Target, a DUF1795 domain-containing protein from Pseudomonas: MRSSSIYDRLAQRRQTPEPAPEQPPQAPEAAPPCPAPAAGLLREGANGVTLAGLLVALPEAYGVRGIEVTLERNGRPLALGLKKRPAPEQLGLDQAMDSLLASLEKRHADLRIVRRAPRQLAGHPAQQVDYLYRDGQQARHGRVVGALLPLAGGPRQWLSLSTVLDPNPAELAEWLIDFDAMLDELRLA

Starting design, a 64-residue minibinder with three helices: GEDEEELEELDEEFLEELLLFYYDNKEEFKKFFKSYRNSKKFKNKKEFKKRLKKLLKKFKKKGK

Modelled complex:
């Protein structure tokens, strides 16, 4: 009798008393507009990353270390970068910022630091550095803000926000004001 | 079209003065920028530079 192969598997399924894994509520495939949180441009999840409404599945060994956004203002692009990595428990804010600045100085041989000053970022101590460097014949202004933040309730992250702008004097002035306002309004999710 | 104005950037020294003034005098700078934006010469690059230079000169006179 053949119930040994297929039929036995059917009998085994009869023996699983658990409710069907609720797949059956066949959502009316009309791509239900679930309350998809249009909460952010990027959202890290357990199994991947949602980026501008796209789900990007990430293999287990991969994590997001940074995001770069190109904003547009008056038809001109400007870049806003965010990088994060786990912070060792002994890492202090001064030390982390020193390391960041050393890396910047390696990338830009003529880098000049205009100001390094404390500020707040999402209610936590941070440091802000404004610098100048040359990209070919062009002078450029850069800003980086670094902080040690308890993101997502996990271990502290060394987070840096950076921007580089091709300065037109009036547009730089406007960006300085706007970006400070954005930084002052940042919050942890 | 060809980009004719990319050479009209501030020089490094002027940029540095602007940044230093901004960071130490944010409220004064905001008032200055608001006045410039409300002027009839808004978007005039020469006018912005001229007004900014006047402001920076005033700042130097105060010893800061």
């Amino acid at each position: 009798m053949r119930s040994s192969s297929i039929y036995d598997r059917l009998a085994q399924r009869r023996q699983t008393p658990e409710p069907a894994p609720e797949q059956p509520p066949q959502a009316p495939e009309a791509a239900p507009p679930c309350p998809a949180p249009a909460a952010g441009l990027l959202r890290e999840g357990a199994n991947g990353v949602t980026l501008a409404g796209l789900l990007v599945a990430l293999p287990e060994a991969y994590g997001v270390r940074g995001i770069e956004v190109t904003l547009e203002r008056n038809g001109r692009p400007l870049a806003l970068g965010l990088k994060k990595r786990p912070a060792p428990e002994q890492l202090g804010l001064d030390q982390a910022m020193d390391s960041l600045l050393a890396s910047l100085e390696k990338r830009h041989a003529d880098l000049r630091i205009v100001r390094r000053a404390p500020r707040q970022l999402a209610g936590h101590p941070a440091q802000q550095v404004d610098y100048l460097y040359r990209d070919g014949q062009q002078a450029r202004h850069g800003r980086v803000v670094g902080a040690l933040l308890p993101l997502a309730g996990g271990p502290r992250q060394w987070l840096s926000l950076s921007t580089v702008l091709d300065p037109n004097p009036a547009e730089l002035a406007e960006w300085l004001i706007d970006f400070d306002a954005m930084l002052d309004e940042l919050r942890l999710a | 079209g060809e980009d004719e104005e990319e050479l009209e950037e501030l020089d490094e020294e002027f940029l540095e003065e602007l940044l230093l003034f901004y960071y130490d005098n944010k409220e004064e700078f905001k008032k200055f920028f608001k006045s410039y934006r409300n002027s009839k010469k808004f978007k005039n690059k020469k006018e912005f530079k001229k007004r900014l230079k006047k402001l920076l000169k005033k700042f130097k006179k105060k010893g800061k």

The site spans a sheet and a neighboring helix. The target's strands present Val114, Leu132 and His141 among the charged Arg112, Arg115, Asp130 and Arg143, while its helix contributes residues from Pro169 to Asp180. Below, residues numbered up to 64 are the binder's, and higher numbers are the target's.

Every structure and binding outcome here is a prediction from a modeled interface, and none is measured. Each variant is made from and compared with the parent, the best design so far.

## Variant 1

If phenylalanine in place of Tyr22 and leucine in place of Phe29 are introduced, binding is predicted to weaken greatly. In the parent, Tyr22 hydrogen-bonds to target Asp180 and the Leu176 backbone, while Phe29 rests on Ala173 and Ile177. Losing either the hydroxyl at 22 or the ring at 29 could matter, but the variant has no reliable pose to inspect.

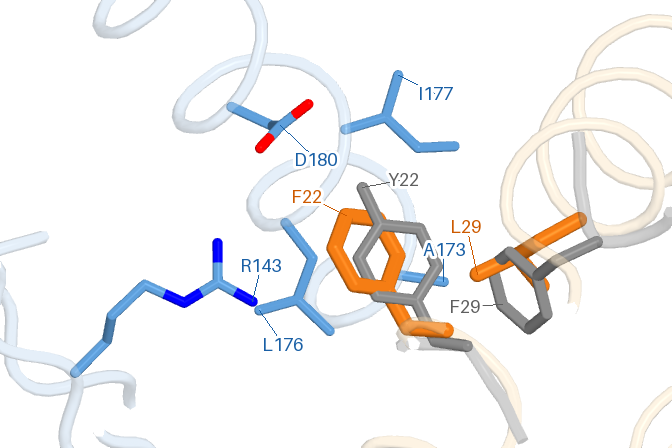
Phenylalanine in place of Tyr22 and leucine in place of Phe29, old side chains gray and new orange, with target Ala173, Leu176, Ile177 and Asp180 in blue. Dashes in these pictures mark polar contacts in a single prediction; the discussion ignores those that don't recur across predictions.

## Variant 2

For predicted binding, aspartate in place of Glu13 is beneficial. Glu13 has no lasting contact, whereas Asp13 forms a salt bridge with target Arg112. The shorter side chain probably positions the same charge better. This becomes the parent.

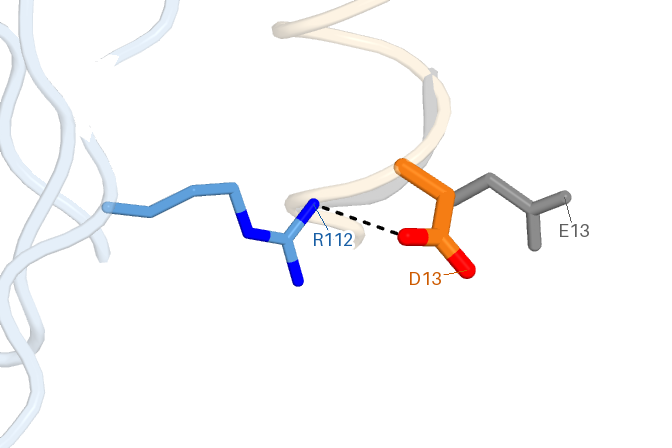
Aspartate in place of Glu13, beside target Arg112.

## Variant 3

With methionine in place of Phe29 and leucine in place of Phe48, the binder is expected to associate far less readily than the parent. The two rings cover Pro169, Ala170, Ala173 and Ile177 on the target helix, and no dependable pose emerges without them. Hydrophobicity alone may not substitute for their broad, flat shape.

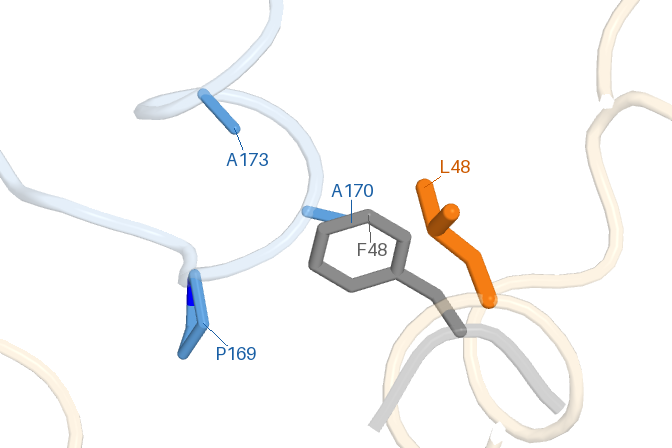
Leucine in place of Phe48, with target Pro169, Ala170 and Ala173.

## Variant 4

The computed verdict on tyrosine in place of Leu10 is essentially unchanged binding. This loop residue grazes target Arg134 and Ala139 as leucine, and Gln138 and Ala139 as tyrosine, apparently too lightly to matter. The parent stays.

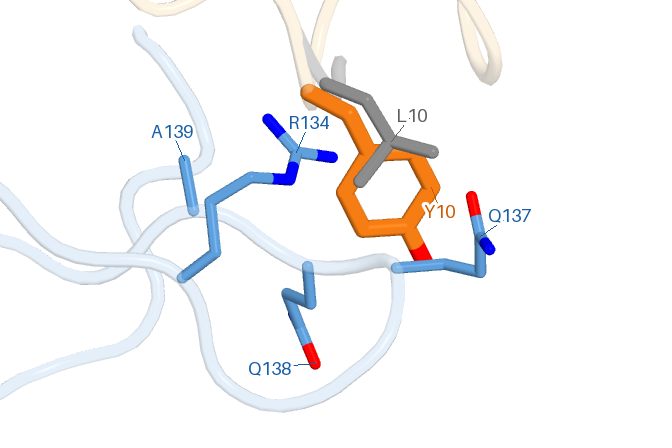
Tyrosine in place of Leu10, near target Arg134, Gln138 and Ala139.

## Variant 5

Note on tyrosine in place of Leu10, isoleucine in place of both Leu18 and Leu19, and aspartate in place of Lys45: predicted affinity improves. Tyr10 now hydrogen-bonds to target Gln137. Ile18 keeps the old contacts, and Ile19 trades Leu176 for Asp130 while staying on Val114, Leu132, His141 and Leu172. Replacing Lys45 removes a positive charge near target Arg76, plausibly easing repulsion. The contributions cannot be separated, and all four carry forward.

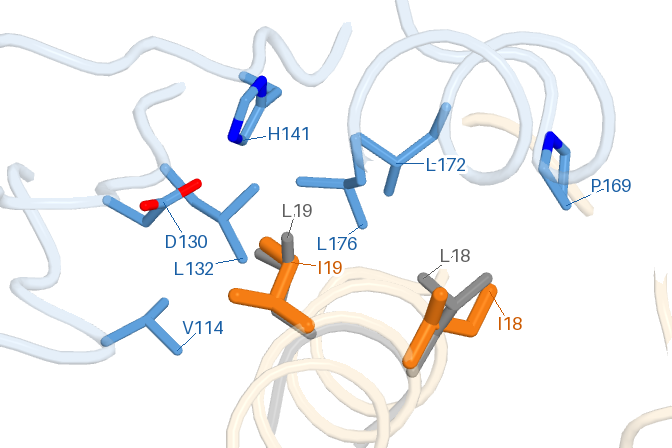
Isoleucine in place of Leu18 and Leu19, with target Val114, His141, Pro169 and Leu172.

## Variant 6

If the binder takes arginine in place of Leu15, phenylalanine in place of Leu20, tryptophan in place of Tyr22 and glutamate in place of Tyr23, predicted binding falls sharply. No credible pose remains. Arginine brings charge to where Leu15 meets nonpolar target Leu132 and Pro167, and glutamate puts an acid where Tyr23 hydrogen-bonds to Asp130. Either could hurt, as could the added bulk at 20 and 22.

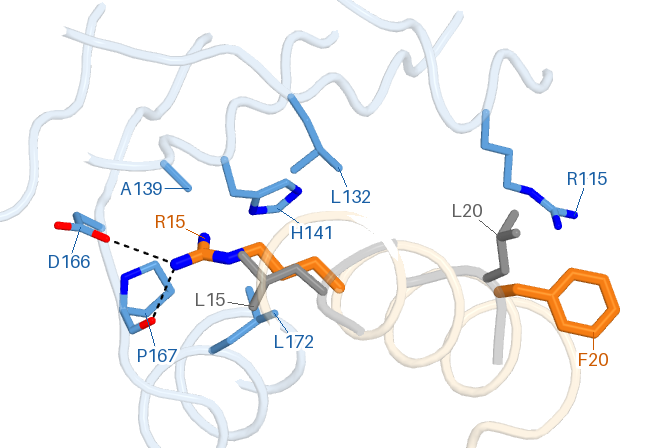
Arginine in place of Leu15 and phenylalanine in place of Leu20, with target Arg115, Leu132 and Pro167.

## Variant 7

For modeled binding, glutamate in place of Leu20 is neutral. Both lie against target Val114, suggesting that glutamate's methylene groups suffice for this contact. The mutation is not kept.

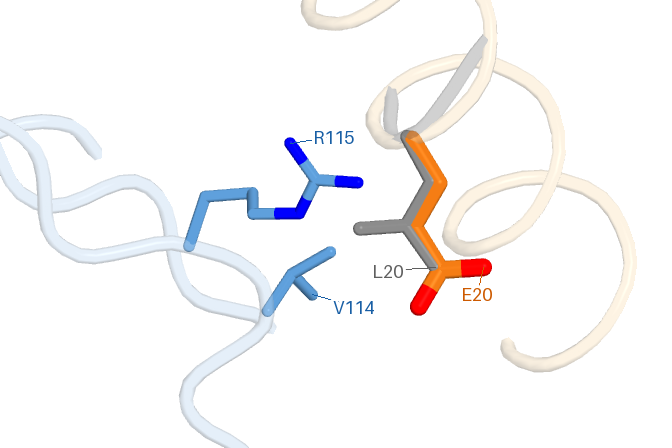
Glutamate in place of Leu20, beside target Val114 and Arg115.

## Variant 8

With tyrosine in place of Phe42 and glutamine in place of Lys64, the binder is predicted to associate more readily. Phe42 has no steady partner, but Tyr42 hydrogen-bonds to target Glu174. Position 64 makes no stable contact either way, so the added hydroxyl is the likelier cause, though it is not tested alone. Both mutations join the parent.

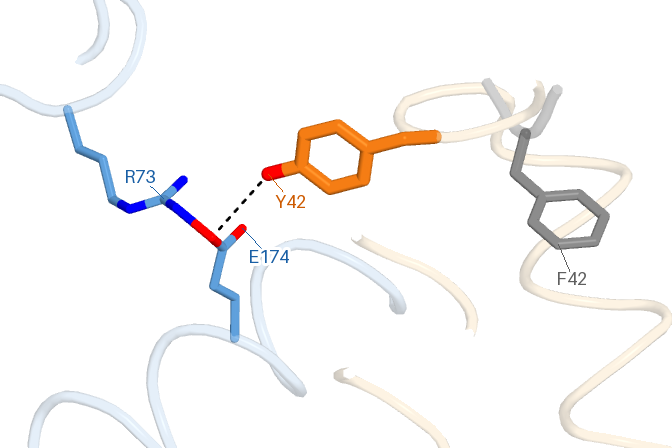
Tyrosine in place of Phe42 near target Arg73 and Glu174, with the old binder overlaid on the new pose.

## Variant 9

The predicted verdict on glutamine in place of Glu16 and asparagine in place of Ile19 is greatly reduced binding. At 16, a salt bridge to target Arg112 becomes a hydrogen bond. Asn19 gains hydrogen bonds to Asp130 and His141 but loses packing against Leu132 and Leu172. The new bonds probably fail to repay the lost hydrophobic contact and the cost of burying an amide.

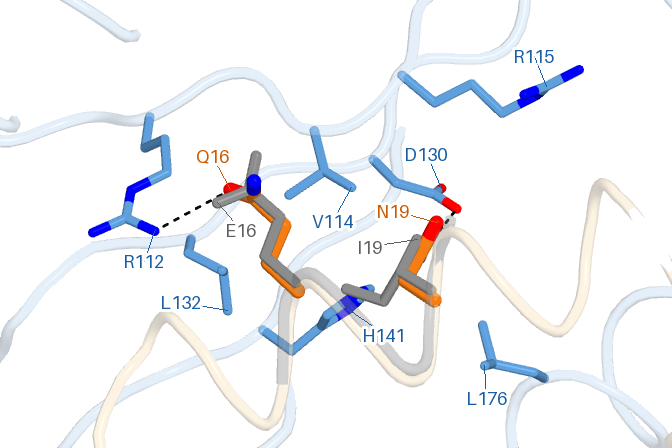
Glutamine in place of Glu16 and asparagine in place of Ile19, with target Arg112, Asp130, Leu132 and His141.

## Variant 10

Note on alanine in place of both Glu12 and Glu16: modeled affinity improves. Their salt bridges to target Arg134 and Arg112 disappear, as does the one from binder Asp24 to Arg115. Ala16 still touches Val114, and Tyr23 gains packing against Gln128. The contacts do not readily explain the gain, though alanine may stabilize this very acidic helix. This is the new parent.

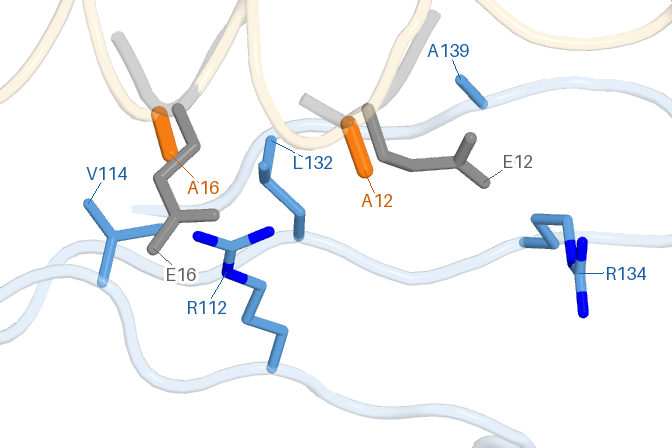
Alanine in place of Glu12 and Glu16, with target Arg112, Val114 and Arg134.

## Variant 11

If asparagine in place of Tyr22 and valine in place of Phe33 are introduced, binding is expected to weaken severely. The model cannot place the binder reliably. Asparagine is probably too short to reproduce Tyr22's bonds to target Leu176 and Asp180, and valine offers less surface than Phe33 to Ala173, Glu174 and Ile177.

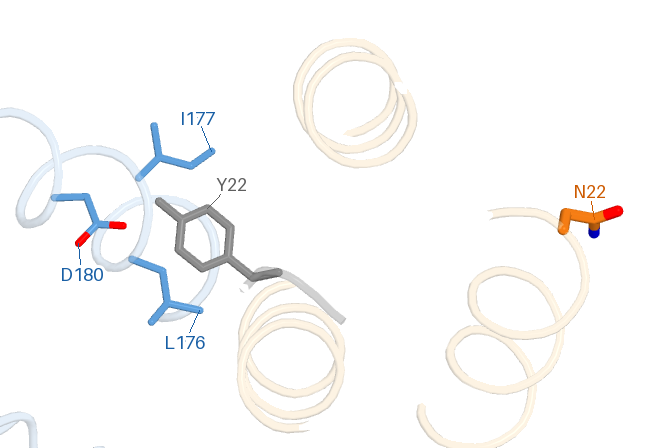
Asparagine in place of Tyr22, overlaid on the parent's pose, with target Leu176, Ile177 and Asp180.

## Variant 12

For predicted binding, asparagine in place of Tyr22 with alanine in place of Lys62 is highly detrimental. Again the pose is uncertain. Lys62 has no steady target contact and Phe33 is intact, so suspicion falls on the loss of Tyr22's ring and hydrogen bonds.

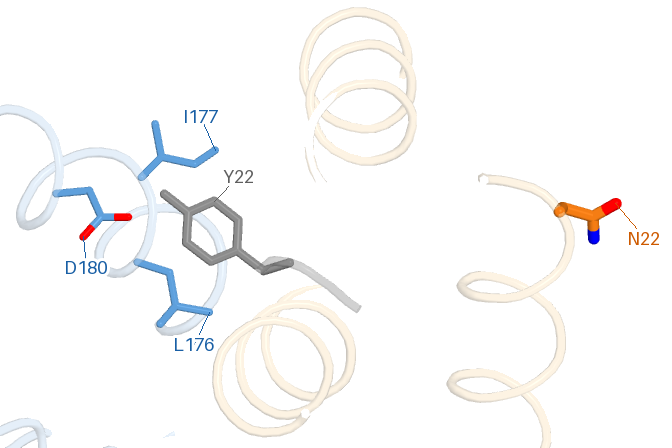
Asparagine in place of Tyr22, set on the parent's pose beside target Leu176, Ile177 and Asp180.

## Variant 13

With alanine in place of Leu15, arginine in place of Lys30, isoleucine in place of Phe33 and phenylalanine in place of Tyr42, the modeled binder associates far less readily. Ala15 loses target Pro167, Ile33 loses Glu174, and Phe42 gives up already faint contacts with Asn74 and Glu174. Arg30 stays on Ile177. Tyr22 also loses its bond to the Leu176 backbone, so several losses may be adding up.

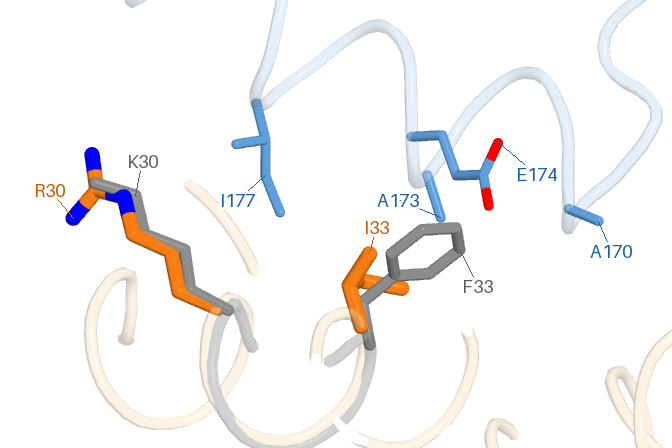
Isoleucine in place of Phe33 and arginine in place of Lys30, with target Ala173, Glu174 and Ile177.

## Variant 14

The computed verdict on proline in place of Glu9 and arginine in place of Lys30 is little change in binding. Proline forfeits only a glancing contact with target Gln137, and arginine lies against Ile177 as lysine does. Arg30 is therefore an unlikely cause of the drop in variant 13. Neither mutation is kept.

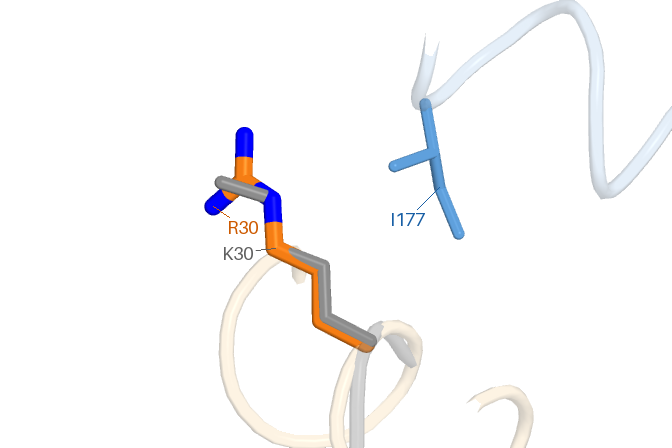
Arginine in place of Lys30, beside target Ile177.

## Variant 15

Note on proline in place of Glu9 and asparagine in place of Tyr22: predicted affinity drops steeply. No trustworthy pose is found. Since Pro9 is tolerated in variant 14, this points strongly to a need for Tyr22's hold on target Leu176, Ile177 and Asp180.

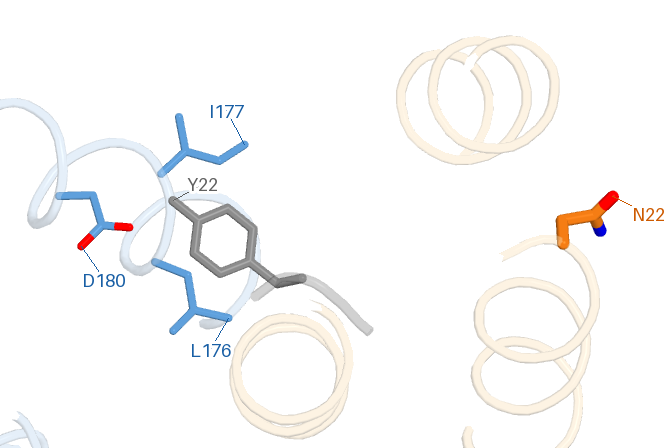
Asparagine in place of Tyr22, superimposed on the parent's pose near target Leu176, Ile177 and Asp180.

## Variant 16

If the binder takes lysine in place of both Glu8 and Glu9, phenylalanine in place of Lys26 and arginine in place of Lys43, binding is predicted to weaken greatly. Lys26's salt bridge to target Asp180 vanishes and Lys30 leaves Ile177, although Arg43 gains a hydrogen bond to Asn74. The lost bridge is a plausible cause. The new lysines make no steady contact, but their charge may also suit this arginine-rich site poorly.

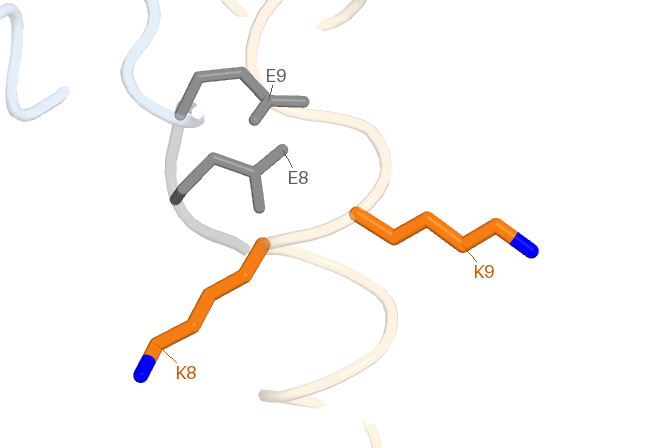
Lysine in place of Glu8 and Glu9, with the old binder overlaid on the new pose and no target residue close enough to draw.

## Variant 17

For predicted binding, the combination of phenylalanine in place of Leu7, glutamate in place of both Ala16 and Asp45, and isoleucine in place of Leu52 is neutral. Positions 7 and 52 have no steady contacts, and Glu45 keeps the parent's hydrogen bond to target Asn168. Glu16 restores the Arg112 salt bridge and binder Arg37 gains one with Glu174, without net benefit. The parent stays.

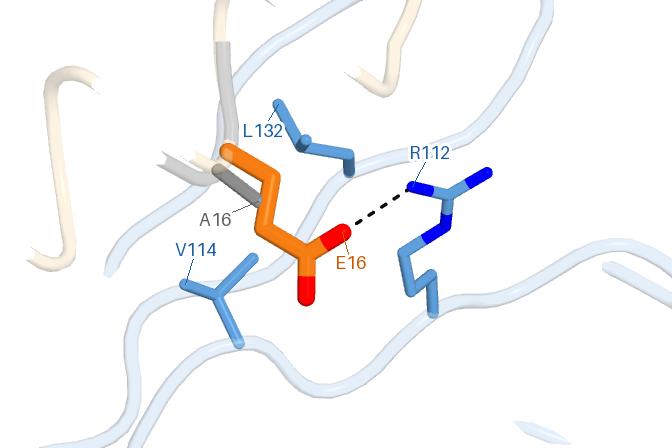
Glutamate in place of Ala16, with target Arg112, Val114 and Leu132.

## Final design

The best design is variant 10, which also carries the mutations of variants 2, 5 and 8. Its interface is modeled with confidence, and it is predicted to bind far better than the starting design.

Final sequence: GEDEEELEEYDADFLAEIILFYYDNKEEFKKFFKSYRNSKKYKNDKEFKKRLKKLLKKFKKKGQ

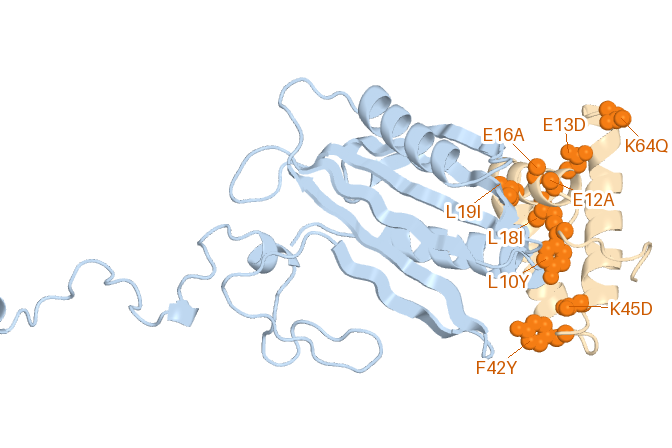
The final complex, target pale blue and binder pale orange, with side chains that differ from the start as orange spheres.

## What the target wants

Along the target helix, the predictions most clearly favor tyrosine at binder position 22, packing against Leu176 and Ile177 and hydrogen-bonding to Asp180 and the Leu176 backbone. They also favor lysine at 26 to pair with Asp180, and phenylalanines at 29, 33 and 48 to cover the surface from Pro169 to Ile177, although these are changed only in combinations.

Toward the sheet, they favor leucine at 15, isoleucine or leucine at 19, tyrosine at 23 bonded to target Asp130, and aspartate at 13 to meet Arg112. Alanines at 12 and 16 do well together, and positions 10, 20 and 30 tolerate the alternatives in variants 4, 7 and 14.

The predictions argue against shrinking the interface aromatics, putting polar or charged side chains at 15 or 19, and placing like charges together across the interface. They also caution against adding salt bridges for their own sake, since several can be lost or gained while predicted binding holds or improves.